The target was a MarR family transcriptional regulator from Actinomycetes.

Target sequence: MSTLDRGSHEPDEPMGEAAPDPVDLWSAFKRAHEVVRARVIADAAEAAGLSEPDLTILVNLSKAGGSLRQSELAASLGWDRTRISHQLTRMAKRQLVTRERADGVTVTLTGTGRQAITTVHPGLDAAVRRHFTDKLSAQEIATLSSVLRRL

Starting minibinder sequence: SPSRRARLRRELLRRYIRARAKFRRDMSDVIRRFLRFLRRGGHSREEFRRAFDNFLDEVDVIYYEFIDAVEDVIKELRKL

This is the structural model for those sequences.
């Protein structure tokens, strides 16, 4: 028994079965994040008429201010050279990105790519509500927000 | 119409020839740049690895752009 557990009890509150093992809690947190992220991305991409890889690439480019090295994108996604290059070729054909070859490859969002990201935003809000916040009570959201802010 | 079809086939052939010319030009340029890098010499193992990876990234762009252009030509030919 840890003294931290004792510090959280009121006289008439039932004792919790047991505080979760810290490693088990961490593992659950990681799993929950991966599951929720996957569901949110799938919904948002579908709502925008984009594939999940399209959406992921566009979001990464947007976060970087509109441009990234192709190798940086590949590393960020965990993709090999062939996969990223093929996907970007298909996206370039749809005018979502451009590529410049100058001692490697730089990938840049186009206006069409930025517009596609803008179209995703309402779908992203709905997906986050559906797969994350709607599953929580108002109190749970407040508590979680407080915890995440501390970490 | 045989006349319209013949004209469209000639246009598709021109598109292929342009795509092939661009592919040759782009590959020649990227290979020449990489060879110039090699001839300068004195590169660390890390410098070589980075240059080679950059070279391969450019080759893949050139390759997939050419393949995509050829596939487009073939797709249009099948409509005729």
């Amino acid at each position: 028994m840890s003294t931290l557990d004792r510090g959280s009890h009121e006289p008439d509150e039932p004792m919790g079965e047991a505080a979760p093992d810290p490693v088990d809690l961490w593992s659950a947190f990681k799993r929950a994040h991966e599951v929720v992220r996957a569901r949110v991305i799938a919904d948002a991409a579908e709502a925008a008429g984009l594939s999940e890889p399209d959406l992921t690439i566009l979001v990464n480019l947007s976060k970087a201010g509109g441009s990234l090295r192709q190798s940086e994108l590949a590393a960020s996604l965990g993709w090999d050279r062939t996969r990223i290059s093929h996907q970007l070729t298909r996206m370039a054909k749809r005018q979502l990105v451009t590529r410049e070859r100058a001692d490697g490859v730089t990938v840049t969002l186009t206006g069409t790519g930025r517009q596609a990201i803008t179209t995703v935003h309402p779908g992203l809000d709905a997906a986050v509500r559906r797969h994350f916040t709607d599953k929580l009570s108002a109190q749970e959201i407040a508590t979680l927000s407080s915890v995440l802010r501390r970490l | 119409s045989p006349s319209r079809r013949a004209r469209l086939r000639r246009e598709l052939l021109r598109r292929y020839i342009r795509a092939r010319a661009k592919f040759r030009r782009d590959m020649s340029d990227v290979i020449r740049r990489f060879l110039r890098f090699l001839r300068r010499g004195g590169h660390s193992r890390e410098e070589f690895r980075r240059a080679f990876d950059n070279f391969l990234d450019e080759v893949d762009v050139i390759y997939y752009e050419f393949i995509d252009a050829v596939e487009d030509v073939i797709k249009e030919l099948r409509k005729l």

Every structure and every change in binding described here was predicted by computation, and none was measured.

The first candidate was E58W, and with it the binder appeared, in the prediction, to hold the target far less tightly. From the binder's second helix, E58 had formed a salt bridge with target R101 and hydrogen bonds to the backbone of target loop residues D103 and G104. Tryptophan lay against the target's E100, R101 and V105, but of those polar links it kept only the one to G104. Binder D26 also lost its salt bridge to R101. Bulk was presumably a poor substitute for charge pairing here, and the starting design remained the incumbent.

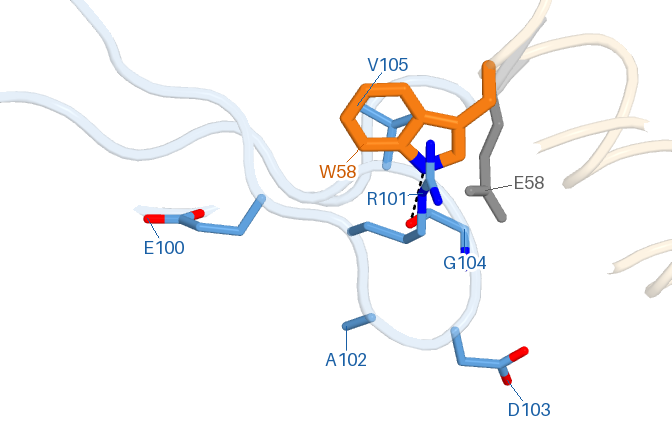
E58W, with the old side chain in gray, the new one in orange and target residues, including R101, D103 and G104, in blue. Throughout, dashed lines are the polar contacts of just the one model drawn; the discussion ignores those that don't recur across predictions.

Next came R33Y, in the first helix, and its predicted effect on target engagement was negligible. The arginine had paired with target D103 while sitting near the like charge of target R101. Tyrosine simply rested against D103. An attraction and a repulsion had gone together, perhaps cancelling, and the mutation was not kept.

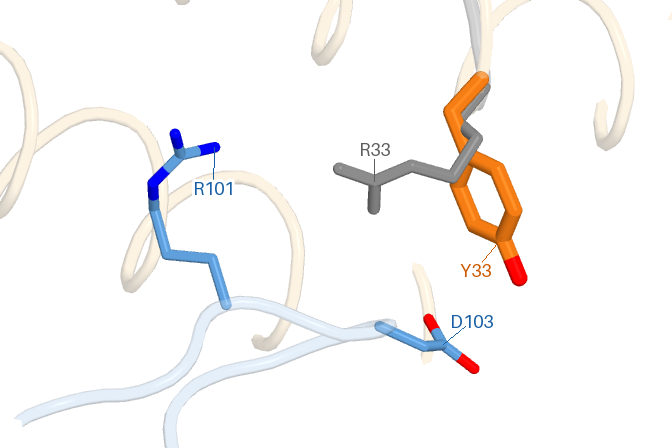
R33Y beside target residues R101 and D103.

Basically, D68F pushed predicted binding upward. The aspartate, late in the second helix, had touched only target K93, through a salt bridge. Phenylalanine gave up that bridge and spread across the target's helical residues H86, T89, R90 and K93. Arginine and lysine have long hydrocarbon stems, so this patch may have suited a nonpolar neighbor better than a carboxylate. This candidate became the incumbent.

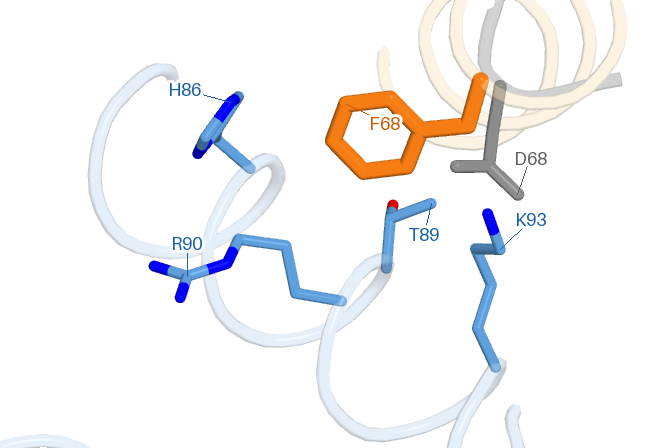
D68F with target residues H86, T89, R90 and K93.

R14Q, for its part, was expected to leave the complex about as stable as before. Neither side chain at this first-helix position made lasting contact with the target. The salt bridge between binder R33 and target D103 disappeared, at no evident cost, and the incumbent stood.

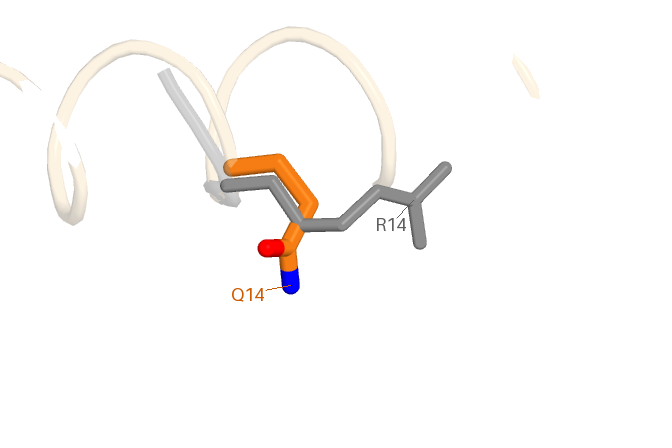
R14Q, with no target residue near enough to draw.

Introduced into the binder, S28A gave a computed affinity that was essentially conserved. Alanine generally favors a helix more than serine does, but neither engaged the target from this spot in the first helix. The serine stayed.

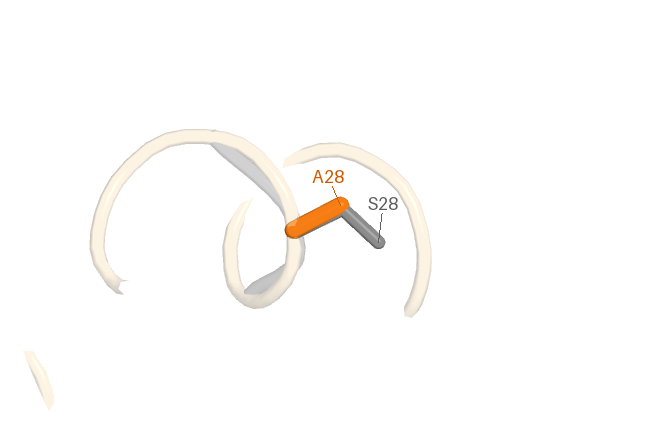
S28A, with no target residue close enough to appear.

Carrying D60L, the design was predicted to be a stronger binder than the incumbent. The aspartate, midway along the second helix, had leaned on target R81 without forming a salt bridge, a role that binder D53 and D57 already filled. Leucine kept that contact and reached target S85 as well. Plausibly, it covered the arginine's stem better and was easier to bury than an unpaired acid. D68F/D60L became the incumbent.

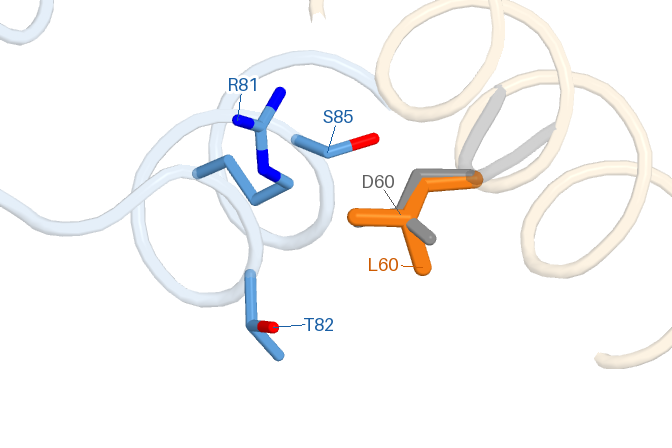
D60L with target residues R81, T82 and S85.

With F68I, the binder appeared to hold the modelled target just as tightly. Isoleucine retained target T89 and K93 but no longer reached H86 or R90, and binder L60 slipped away from target S85. The ring's wider footprint therefore seemed dispensable, although with nothing gained, F68 stayed.

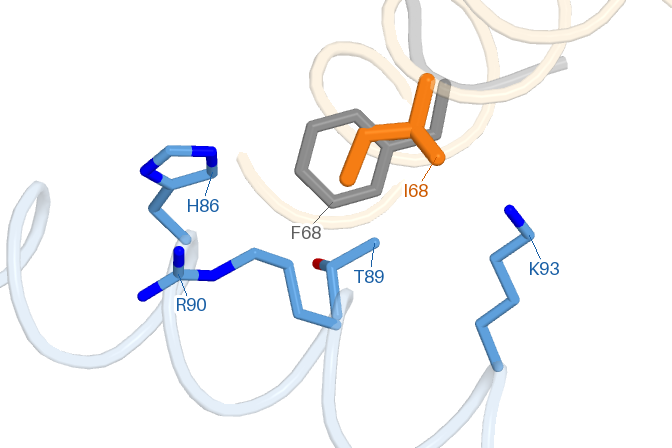
F68I facing target residues H86, T89, R90 and K93.

The computed effect of R10L on target engagement was likewise minimal. This mutation exchanged a positive charge for a hydrophobic group early in the first helix, where neither residue had a steady partner on the target. It was not carried forward.

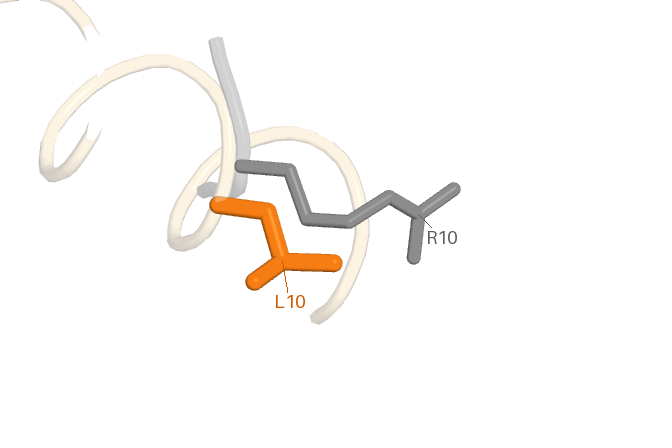
R10L, with no target residue within drawing range.

In essence, Y64F moved predicted binding nowhere. The tyrosine, on the second helix, had lain against the target's T82, S85, H86 and T89, and phenylalanine touched the same residues. That suggested the ring did the packing and the hydroxyl added little. The incumbent kept its tyrosine.

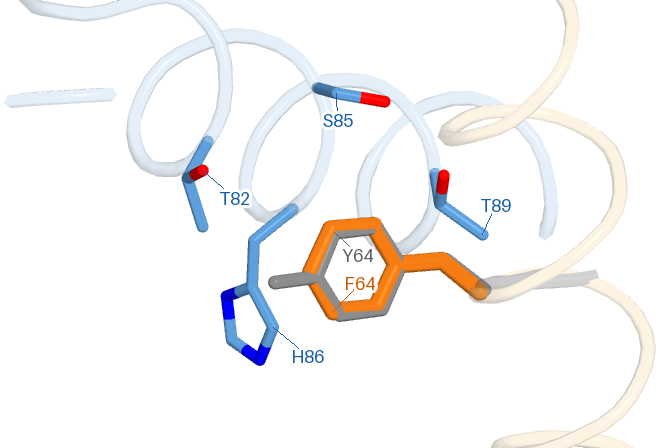
Y64F against target residues T82, S85, H86 and T89.

N54M was expected to leave the strength of the complex unchanged. In the incumbent, this second-helix asparagine made hydrogen bonds to target R69 and to the backbone of target D103, and it nestled against D103 and G104. Methionine preserved only the packing, while binder E58 ceased to sit close to the like charge of D103. Either the hydrogen bonds were worth little or that relief offset their loss. N54 was retained.

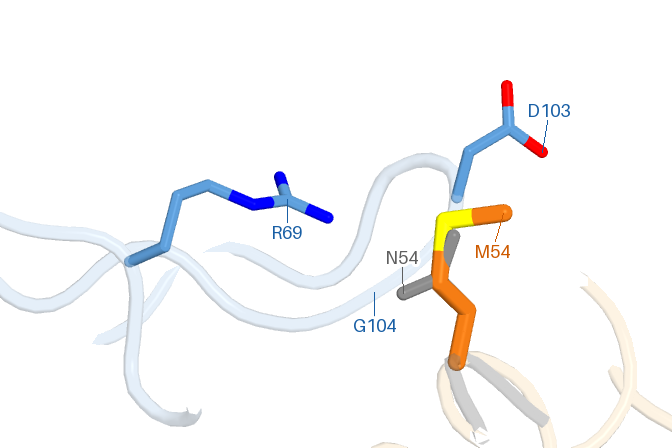
N54M near target residues R69, D103 and G104.

Placed in the binder, D57T gave a predicted affinity that was severely compromised. The aspartate had formed a salt bridge from the second helix to target R81. With threonine, no reliable bound arrangement emerged, so there were no new contacts to compare. Losing the charge pair was a likely cause, though threonine's branched side chain also sits less comfortably in a helix. The incumbent stood.

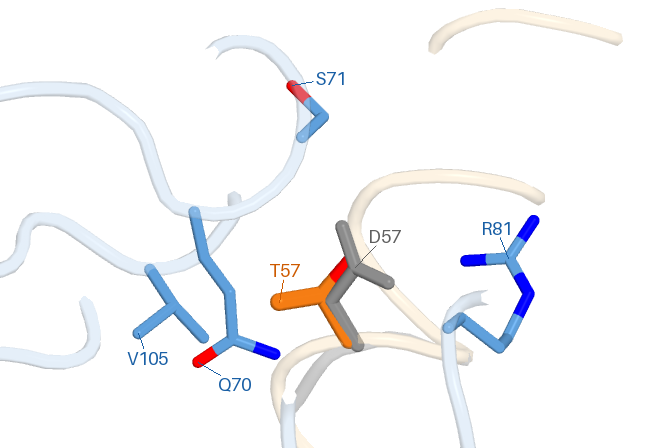
D57T, laid onto the incumbent's pose, with target residues Q70, S71, R81 and V105.

Bearing D26E, the design was probably no different a binder from the incumbent, according to the prediction. The longer acid still reached from the first helix to form a salt bridge with target R101, but it no longer packed against that residue. Binder K22 also ceased to crowd R101's positive charge. Either length of acid seemed to serve, and D26 stayed.

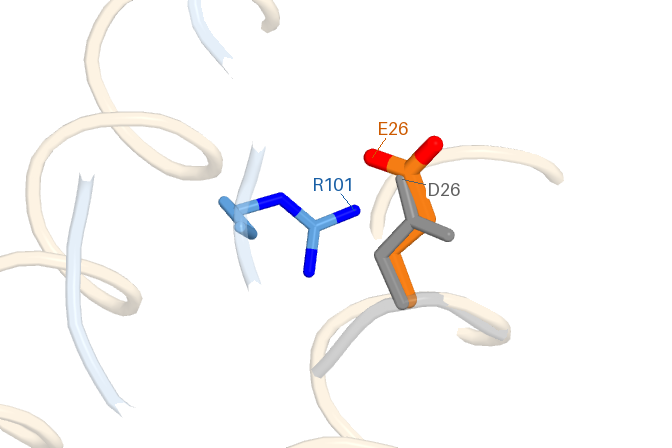
D26E beside target residue R101.

With N54K, the binder's predicted grip on the target appeared just as tight. Lysine lost the asparagine's hydrogen bonds, kept the packing on the target loop and gained a salt bridge to D103, but it also brought a positive charge near target R69. As with methionine, binder E58 was no longer close to D103. The gains and losses may have balanced, and the mutation was set aside.

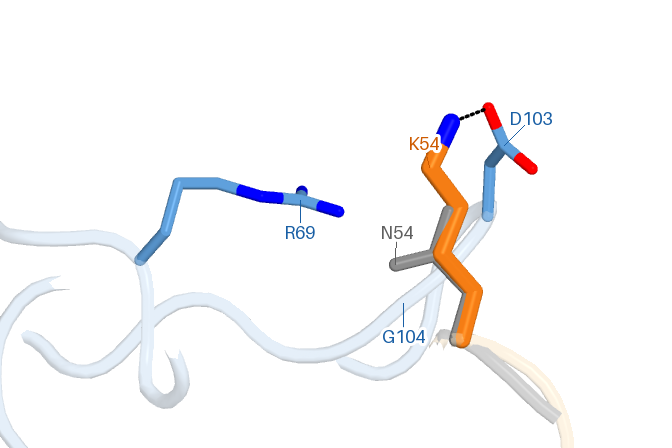
N54K among target residues R69, D103 and G104.

As for F68L, computed target engagement was comparable to the incumbent's. Leucine covered target T89, R90 and K93, giving up only H86. As with isoleucine, an aliphatic group seemed able to stand in for the aromatic ring, and the incumbent was unchanged.

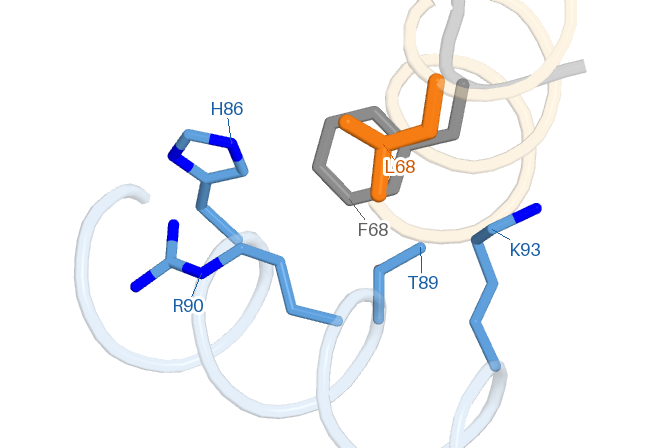
F68L with target residues H86, T89, R90 and K93.

Basically, Y64W pushed predicted binding neither up nor down. The larger ring stayed on target S85, H86 and T89 but left T82. Binder L60 lost touch with target S85, and binder K22 was no longer near target R101. The site apparently had room for tryptophan without rewarding its size, so Y64 remained.

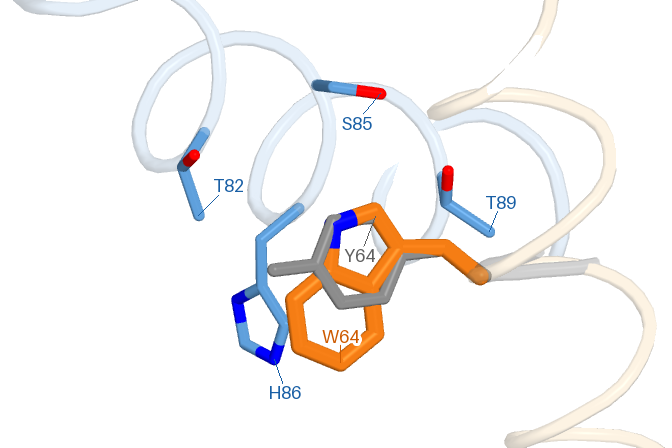
Y64W alongside target residues T82, S85, H86 and T89.

F68A was expected to leave the complex roughly as strong as it had been. Alanine only grazed target T89 and K93, so the contacts did not explain this result. The earlier gain from D68F may have owed more to removing the aspartate than to adding a ring. Alternatively, L60, which had arrived since, may have made packing here less important. F68 was kept.

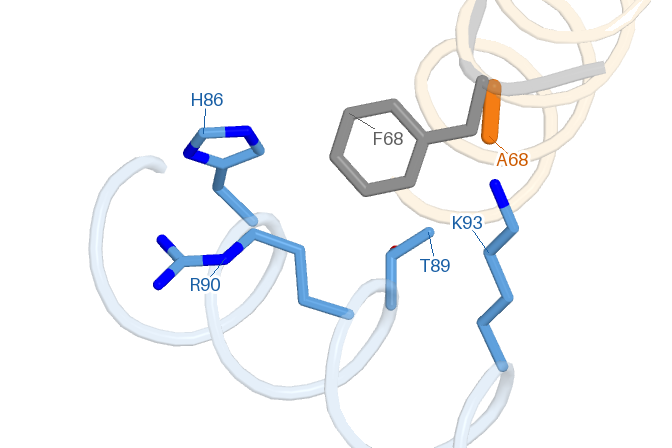
F68A opposite target residues H86, T89, R90 and K93.

The best design overall was thus D68F/D60L, which was predicted to bind far better than the starting design, with a confidently modelled interface.

Final sequence: SPSRRARLRRELLRRYIRARAKFRRDMSDVIRRFLRFLRRGGHSREEFRRAFDNFLDEVLVIYYEFIFAVEDVIKELRKL

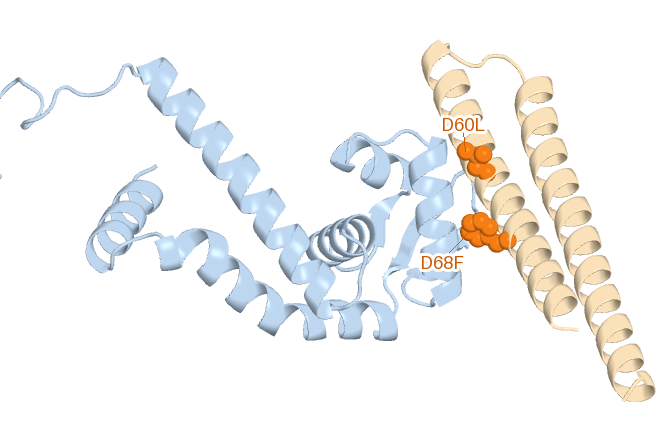
The whole final complex, with the target in pale blue, the binder in pale orange and the side chains from D60L and D68F as orange spheres.

So what did this target want? The predictions favored a binder whose second helix carried most of the interface, with acids at position 57, facing target R81, and at position 58, facing target R101 and the adjoining loop backbone. Threonine at the former and tryptophan at the latter were the changes to avoid, although each was the only substitute tried there. Binder D53, L56, V61, I62 and D72 also made contacts, but their importance went untested.

Along the target's helical face from R81 to K93, the predictions favored nonpolar side chains over aspartate at binder positions 60 and 68. Leucine served at 60, and anything tried from alanine to phenylalanine served at 68. Between them, position 64 accepted each aromatic residue tested. Position 26 took either acid, positions 33 and 54 tolerated quite different chemistry, and mutations away from the interface brought no predicted gain. A basic target surface did not call for acids everywhere: the modelled binding favored keeping the key charge pairs and placing nonpolar residues beside them.